The binding site on this target, a putative pterin-4-alpha-carbinolamine dehydratase from Flavobacteriia, is chemically mixed. Its strands present leucines among small polar side chains and long, charged arginines, and a nearby loop carries proline and histidine. A binder has to cover the greasy parts without leaving buried polar groups short of partners.

Target sequence: MEKLTEVQIAEKLKALPHWTFADGYLVSTFQFNDFKECFSAMSRIAFECESHGHHPDWSNRYNRLLIKLITHDAKGVTQKDFDLAGSIEECMISKG

The starting binder is a 125-residue nanobody: QVQLVESGGGSVQAGGSLRLSCAASGKTEDYAEMGWFRQAPGKEREGVAALIVWFGVKYYADSVKGRFTVSLDNAKNTVYLQMNSLKPEDTALYYCAAGETFMHLGPWDRDMDYWGQGTQVTVSA

Predicted complex (target, then binder):
Amino acid sequence: MEKLTEVQIAEKLKALPHWTFADGYLVSTFQFNDFKECFSAMSRIAFECESHGHHPDWSNRYNRLLIKLITHDAKGVTQKDFDLAGSIEECMISKG
Amino acid sequence: QVQLVESGGGSVQAGGSLRLSCAASGKTEDYAEMGWFRQAPGKEREGVAALIVWFGVKYYADSVKGRFTVSLDNAKNTVYLQMNSLKPEDTALYYCAAGETFMHLGPWDRDMDYWGQGTQVTVSA
């Protein structure tokens, strides 16, 4: 579990156009039609988090969701964060 | 069409302060992110400060942390950049920018959806 360099992060972010690297985190925001859909998405994401053994720092306000990913043990972003971000995006693939 | 209009630029001596304003023609609540970028002569445009509008979360470039503060007044549809302890290295054309549904903070060179015309900040030694 190795901390990625900023160059490595920039390269990997090319595959995740909805994500950015800011203040040491991978960050994305999502908007849903209502709270019910947002919470449903969070529930699906939670299942992915358990499968990965990796969990986000996230916030929800009504139909909006902020997700921040970091690997605390590595004190930075690792491949685990990118793997989870990819799974989160798959949960959202119909949000086009 | 959204318009972003910057103001508050000017000349100041090192150690001084300036406050930039960015007035949006639309509701700031409609953007996922808003922020400030700058471009010095002969350099690439770089991110300075940004906020995730919906959550009030703020981000700063390492070079300005502790000196610059970004803020948002949704009632006035205006984003501010308070710049303190200014240095000659802060001399640049400062742009306000906004993104509708995606965060465009890093690596500070990703395209935002809307850009202002820029306001010049000049810091003399």
């Amino acid at each position: 579990m190795e901390k990625l360099t900023e160059v490595q992060i920039a390269e990997k972010l090319k595959a995740l156009p909805h994500w950015t690297f800011a203040d040491g985190y991978l960050v994305s925001t999502f908007q849903f039609n209502d709270f019910k859909e947002c919470f449903s998405a969070m529930s699906r994401i939670a299942f992915e988090c358990e499968s990965h053994g990796h969990h986000p720092d996230w916030s929800n306000r009504y139909n909006r969701l902020l997700i921040k990913l970091i690997t605390h043990d590595a004190k930075g972003v690792t491949q685990k964060d990118f793997d989870l971000a990819g799974s989160i995006e798959e949960c959202m693939i119909s949000k086009g | 069409q959204v318009q972003l209009v910057e103001s508050g630029g000017g000349s100041v001596q090192a150690g001084g302060s300036l406050r930039l304003s960015c007035a949006a023609s639309g509701k700031t609540e409609d953007y996922a992110e808003m922020g400030w970028f700058r471009q010095a002569p002969g350099k690439e445009r770089e991110g300075v400060a940004a906020l995730i509008v919906w959550f009030g979360v703020k981000y700063y470039a390492d070079s300005v942390k502790g000196r610059f503060t970004v803020s948002l007044d949704n009632a006035k549809n205006t984003v501010y950049l308070q710049m303190n302890s200014l240095k000659p290295e802060d001399t640049a054309l400062y742009y306000c920018a906004a993104g509708e549904t995606f965060m465009h903070l890093g690596p500070w060179d990703r395209d935002m959806d809307y850009w202002g015309q820029g306001t010049q900040v000049t810091v003399s030694a």

Numbering runs sequentially along each chain, with no antibody scheme, and substitutions always refer to the binder. All structures and binding effects here are computed predictions, not experimental measurements.

At the start, the binder's CDR2 loop makes most of the contacts, through W54, F55 and Y59, while G106 in CDR3 forms a backbone hydrogen bond to target T20. Each trial modifies the best design so far and is compared with it.

## Trial 1: F102M+P107A

In CDR3, F102 only grazes target H18, and P107 has no steady contact. Any binding penalty from F102M+P107A?

Prediction: none; it's a bonus, and both substitutions are kept. M102 packs against target T29, and A107 brushes target T20. Flexible methionine may fit the strand surface better than a rigid ring, though removing the proline could also help.

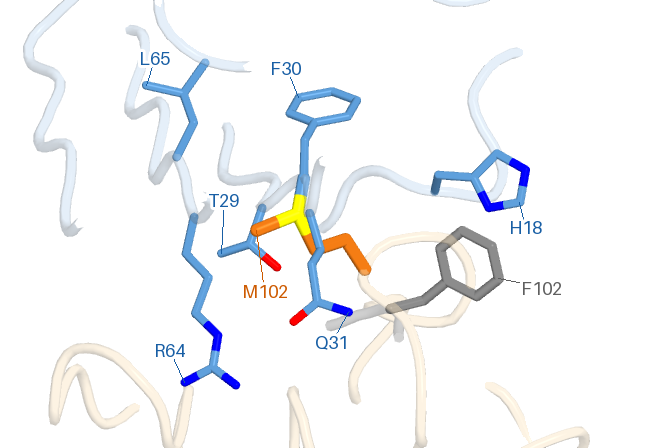
F102M near target H18 and T29, with the old side chain gray, the new one orange and target residues blue. The close-ups each come from a single predicted structure, whose polar contacts are dashed; the text counts only contacts that most of the models share.

## Trial 2: Y31I+W54G

Y31 in CDR1 has no lasting contact. W54 lies against target Q31 and R64, and its backbone hydrogen-bonds to target R61. Verdict on Y31I+W54G?

Prediction: detrimental, so the pair is dropped. The variant has no reliable pose. Losing tryptophan's broad surface is the likelier cause, but this trial cannot separate the two changes.

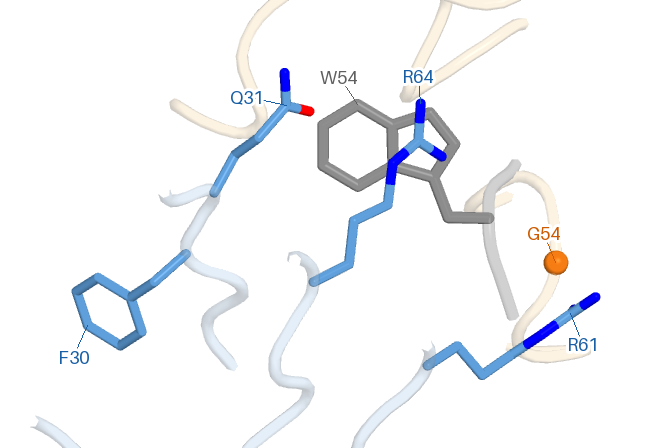
W54G with target F30, Q31, R61 and R64.

## Trial 3: F55Y+M103E

F55 rests on target S59, R61, R64, L65 and L66, while M103 in CDR3 touches target H18. Say we put F55Y+M103E into the binder. Gain, loss, or no real change in binding?

Prediction: a large loss, and neither is kept. No convincing complex emerges. Both substitutions add polar groups to packed side chains, and shielding a hydroxyl or carboxylate from water may be costly here.

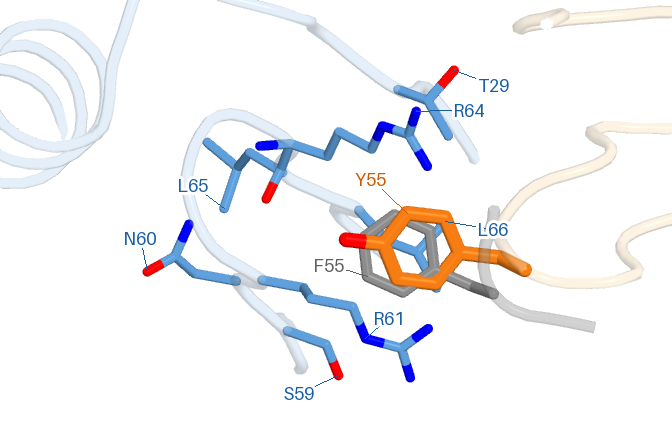
F55Y with target S59, R61, R64 and L66.

## Trial 4: E100K+H104N+D111Y+M112A

None of these CDR3 residues touches the target consistently. Any binding penalty from E100K+H104N+D111Y+M112A?

Prediction: no, binding improves, and all four carry forward. N104 hydrogen-bonds to the backbone of target W19, Y111 packs against target P17, and binder T101 now meets target H18. K100 and A112 make no steady contact. An amide suits exposed backbone, and aromatic rings stack well on proline, so N104 and Y111 are plausible contributors, although neither is tested alone.

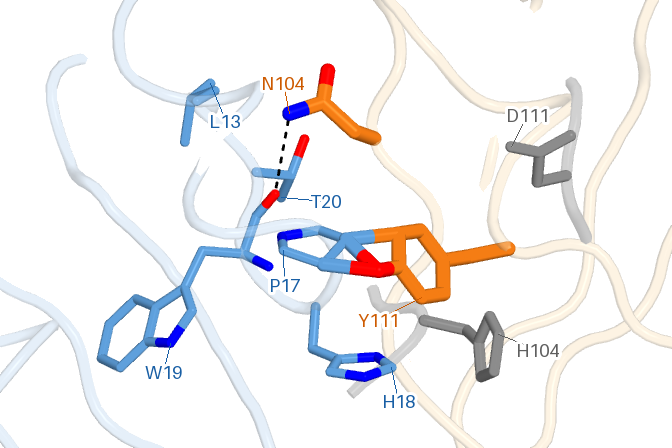
H104N+D111Y near target P17 and W19, with the old binder laid onto the new pose.

## Trial 5: A32F+L105A

A32 in CDR1 lightly touches target T29, and the backbone of L105 in CDR3 hydrogen-bonds to target T20. Verdict on A32F+L105A?

Prediction: strongly detrimental; both are discarded. The binder finds no dependable placement. Phenylalanine may crowd position 32, or the leucine side chain may be needed to shape CDR3.

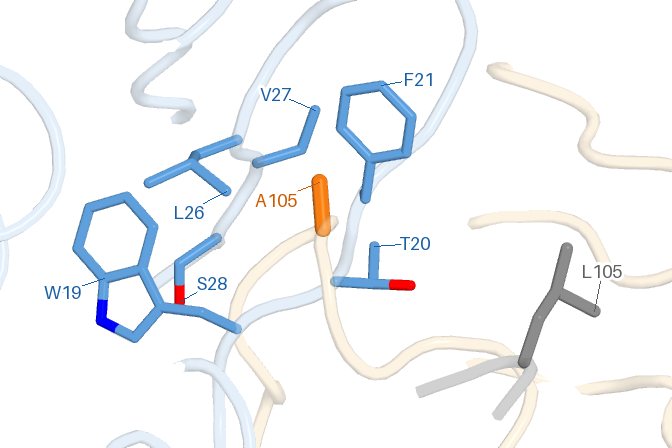
L105A near target W19, T20 and F21, with the variant laid onto the earlier design's pose.

## Trial 6: T101K

T101 both packs against target H18 and hydrogen-bonds to it. With T101K, does binding gain, lose, or stay about the same?

Prediction: it gains, and K101 stays. Lysine keeps the packing but not the hydrogen bond. Its neighbor M102 now packs against H18 and bonds to it through the backbone, while W54 picks up target F30 and loses its bond to target R61. The benefit probably comes from the loop settling differently around H18, since no new salt bridge appears.

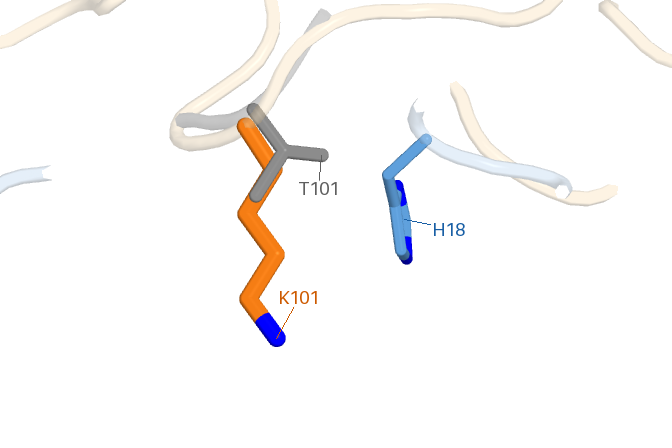
T101K beside target H18.

## Trial 7: E29T+F55H+Y59I+Y111L

Binder E29, in CDR1, grazes target R64. F55 covers the target patch around R61 and L66, Y59 lies on target T20 and A22, and Y111 on target P17. Any binding penalty from E29T+F55H+Y59I+Y111L?

Prediction: yes, a penalty, so the set is dropped. The binder's new T29 makes a backbone hydrogen bond to target R64, and L111 still reaches P17. However, H55 retains only L66 and I59 only T20. W54 shifts, trading its packing on target T29, F30 and Q31 for other contacts. Reduced coverage of the strands may outweigh the new hydrogen bonds.

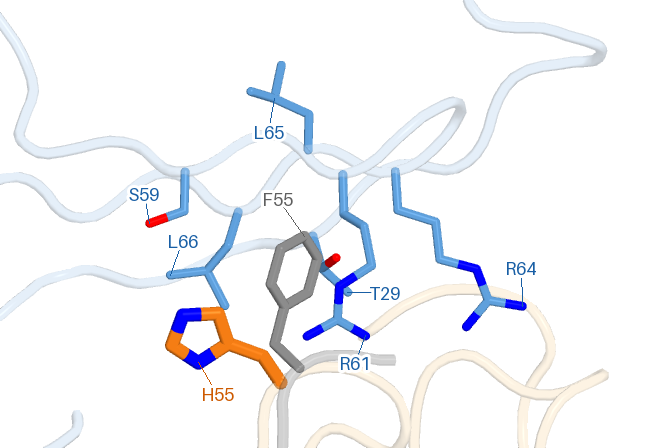
F55H with target S59, R61, R64 and L66.

## Trial 8: A32I

A32 sits just within reach of target T29. Verdict on A32I?

Prediction: detrimental; alanine stays. Isoleucine touches T29 no more firmly. New contacts form elsewhere, including binder V57 on target L66, but W54 leaves target T29 and F30, and binder K65 loses a salt bridge to target D23. The extra bulk seems to disturb neighboring packing while adding little of its own.

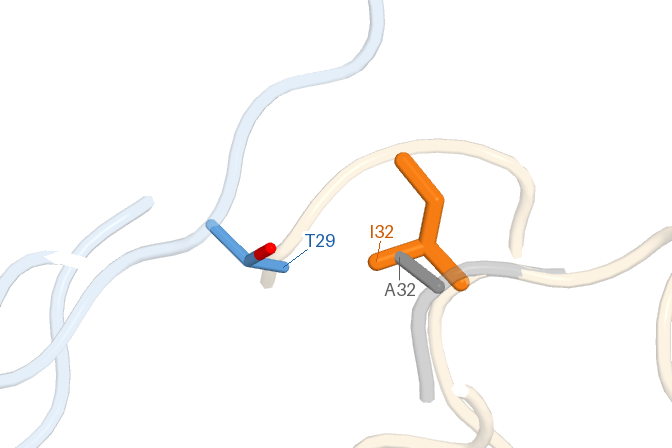
A32I beside target T29.

## Trial 9: N104Y+Y111R

N104 hydrogen-bonds to the target backbone at L13 and P17, and Y111 packs against P17. Suppose we make N104Y+Y111R. Gain, loss, or no real change?

Prediction: a large loss, and both are rejected. Y104 packs against target L13, T20 and F21, while R111 stays on P17 and bonds to the backbone of target P17 and W19. Yet the asparagine's hydrogen bonds are gone, as are the M102 bond to target H18 and some W54 and Y59 packing. The larger ring may push the loop out of position.

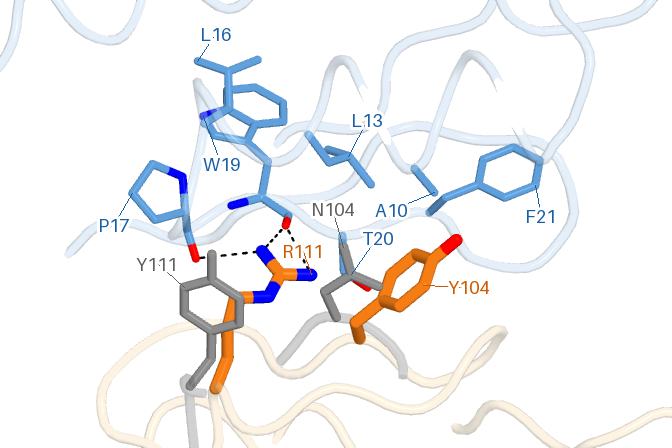
N104Y+Y111R near target L13, P17, W19 and F21, with the old binder laid onto the new pose.

## Trial 10: E29S+W54G+M102Q+M103Y

E29 skims target R64, and W54 covers target T29, F30, Q31 and R64. M102 bonds to target H18 and packs against H18, T20, V27 and S28, while M103 brushes target P17 and T20. Any binding penalty from E29S+W54G+M102Q+M103Y?

Prediction: yes, a heavy one, and nothing is kept. The pose shifts. S29 has no steady contact, and G54 offers only a backbone bond to target R61. Q102 bonds to the backbone of target V27 and T29, and Y103 packs against P17 and H18. These additions apparently cannot replace the surface that tryptophan and methionine covered.

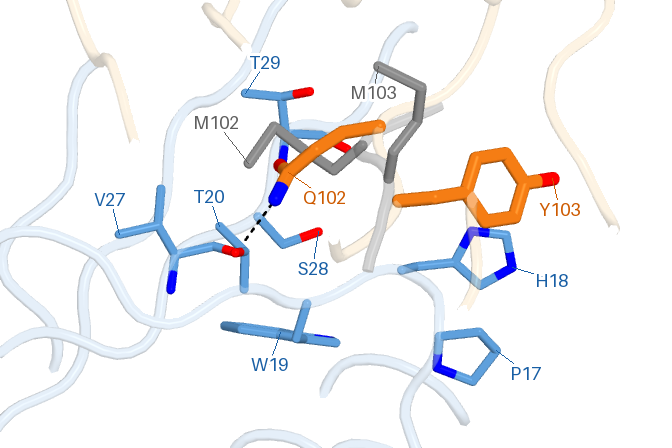
M102Q+M103Y with target P17, H18, V27 and T29.

## Trial 11: F55I+N104I

F55 lies across target S59, R61, R64, L65 and L66, and N104 holds the target backbone at L13 and P17. Verdict on F55I+N104I?

Prediction: severely detrimental; both are dropped. No trustworthy pose is found. Isoleucine has neither a flat ring nor a hydrogen-bonding side chain, so the pair may undermine both ends of the interface.

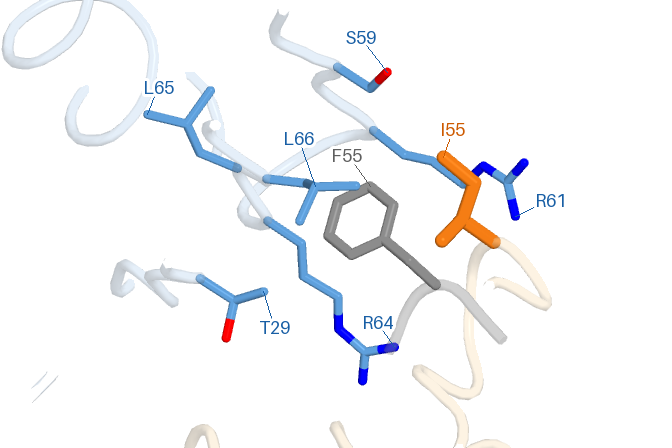
F55I with target R61, R64, L65 and L66.

## Trial 12: F55Y+V57I+Y59F+Y111R

In CDR2, F55 occupies its strand patch, V57 grazes target L66, and Y59 rests on target T20 and A22. Y111 meets target P17. Say we introduce F55Y+V57I+Y59F+Y111R. Gain, loss, or no real change?

Prediction: a large loss, so the set is discarded. The binder's placement is too uncertain to read contacts from. F55Y and Y111R each appeared in an earlier large loss, which casts suspicion on them without isolating either.

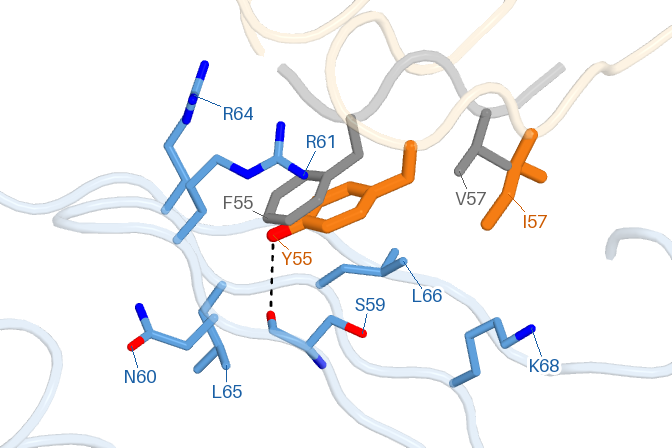
F55Y+V57I with target R61, R64, L66 and K68.

## Trial 13: Y31I+F55W

Y31 makes no steady contact, while F55 packs against target S59, R61, R64, L65 and L66. Any binding penalty from Y31I+F55W?

Prediction: none; binding benefits, and both carry forward. W55 keeps those contacts, extends to target N60 and hydrogen-bonds to target T29. Binder D30 gains a bond to target Q31, and N104 one to the backbone of target L16, though the K65 bridge to target D23 is among the contacts lost. Tryptophan's wider ring and NH donor probably suit this partly polar patch. I31 has no steady contact but could help indirectly.

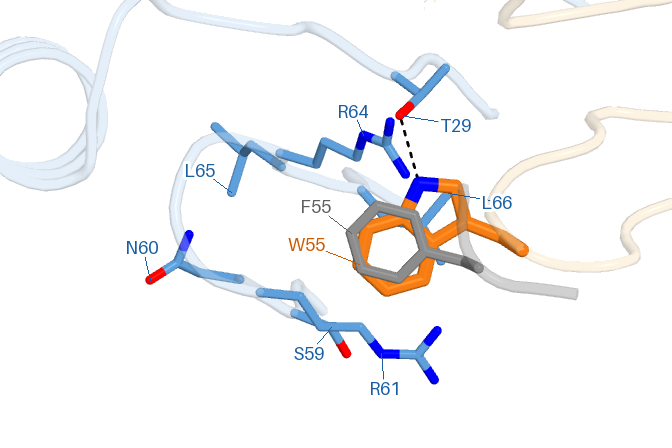
F55W with target T29, N60, R61 and L66.

## Trial 14: A32I+W55F

A32 just touches target T29, while W55 hydrogen-bonds to that residue and spans the patch from target S59 to L66. Verdict on A32I+W55F?

Prediction: detrimental; neither is kept. I32 packs against target T29 and Q31, and W54 loses both, suggesting that they compete for space. F55 lacks the hydrogen bond and misses target S59 and N60. Because A32I was unfavorable alone, the loss cannot be assigned simply to W55F.

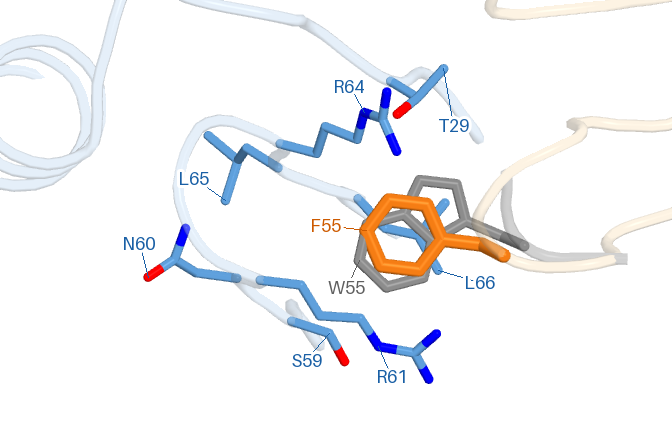
W55F with target T29, S59, N60 and R61.

## Trial 15: W54G

W54 packs against target T29, Q31 and R64, with a backbone bond to target R61. Does W54G alone bring a gain, a loss, or no real change?

Prediction: a loss, and tryptophan stays. Glycine keeps the backbone bond but none of the packing. Binder V53 gains a bond to target R64, while binder E29 and D30 lose theirs to target R64 and Q31. This single substitution shows that the side chain matters in the model, probably both as a contact surface and as support for CDR1.

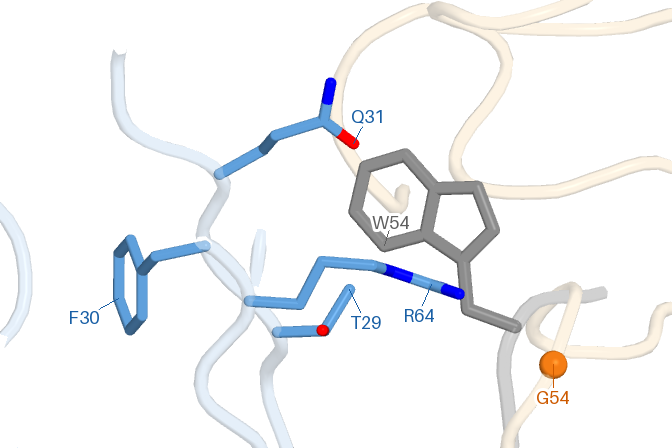
W54G with target T29, F30, Q31 and R64.

## Trial 16: D30S+Y59W+N104V+Y111L

D30 hydrogen-bonds to target Q31, and Y59 lies on target T20 and A22. N104 bonds to the target backbone at L13, L16, P17 and W19, and Y111 packs against target P17 and H18. Any binding penalty from D30S+Y59W+N104V+Y111L?

Prediction: yes, a large one; the set is dropped. The variant has no credible pose. Valine cannot reproduce the amide's hydrogen bonds, a likely cost, though the other changes may contribute.

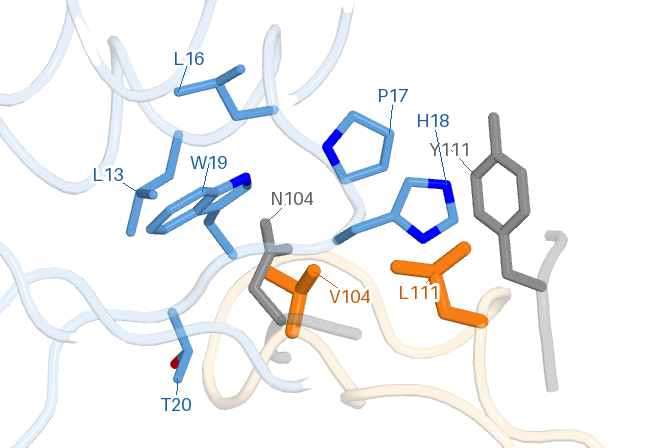
N104V+Y111L with target L13, L16, P17 and W19.

## Trial 17: V57P+K58T

V57 and K58, both in CDR2, make only glancing contact with target A22. Verdict on V57P+K58T?

Prediction: strongly detrimental, and neither is kept. P57 has no steady contact, T58 still grazes A22, and Y59 slips off it. Such small contact changes do not explain the size of the loss. Proline may distort the backbone that supports W54 and W55.

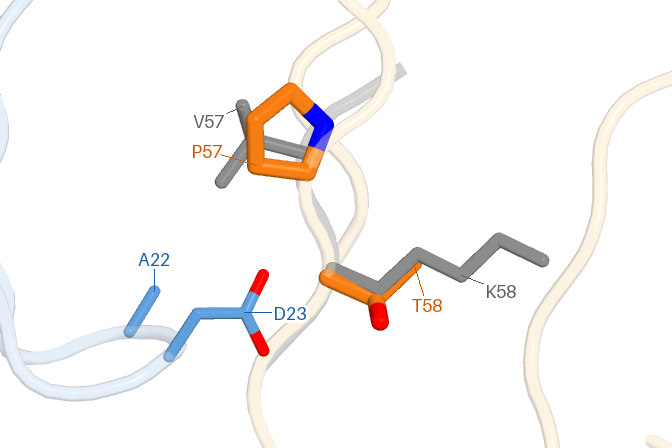
V57P+K58T near target A22 and D23.

## What this target wants

The best design overall comes from trial 13: QVQLVESGGGSVQAGGSLRLSCAASGKTEDIAEMGWFRQAPGKEREGVAALIVWWGVKYYADSVKGRFTVSLDNAKNTVYLQMNSLKPEDTALYYCAAGKKMMNLGAWDRYADYWGQGTQVTVSA

It carries Y31I, F55W, E100K, T101K, F102M, H104N, P107A, D111Y and M112A. Its modelled interface is confident, and its predicted binding is far better than that of the starting design.

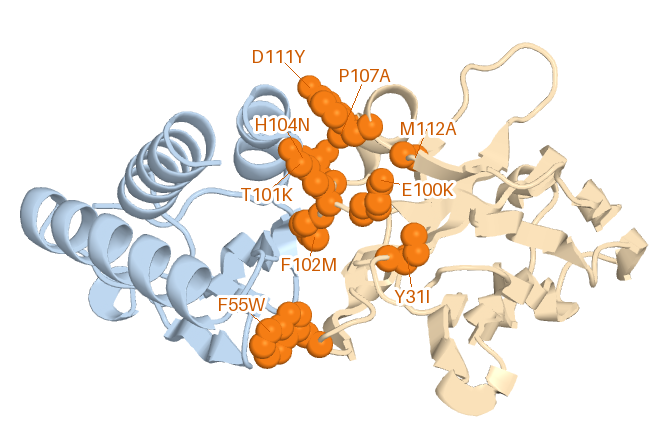
The final complex, with the target pale blue, the binder pale orange and side chains that differ from the start shown as orange spheres.

On the target's strands, the predictions favor broad aromatic side chains from CDR2. W54 covers target T29, Q31 and R64, W55 spans the patch around target R61 and L66 while bonding to T29, and Y59 rests on target T20 and A22. At the target's loop, they favor a small amide at binder position 104 to pair with exposed backbone, long flexible K101 and M102 against target H18, and Y111 against target P17. At the edges, binder D30 bonds to target Q31, and binder K65 forms a salt bridge with target E6, although binder D62 puts a like charge nearby.

The clearest things to avoid are extra bulk at binder position 32 and glycine at 54, each unfavorable alone. With less certainty, because they came in groups, the predictions also disfavor tyrosine, histidine or isoleucine at 55, hydrophobic replacements for N104, arginine or leucine at 111, and proline at 57.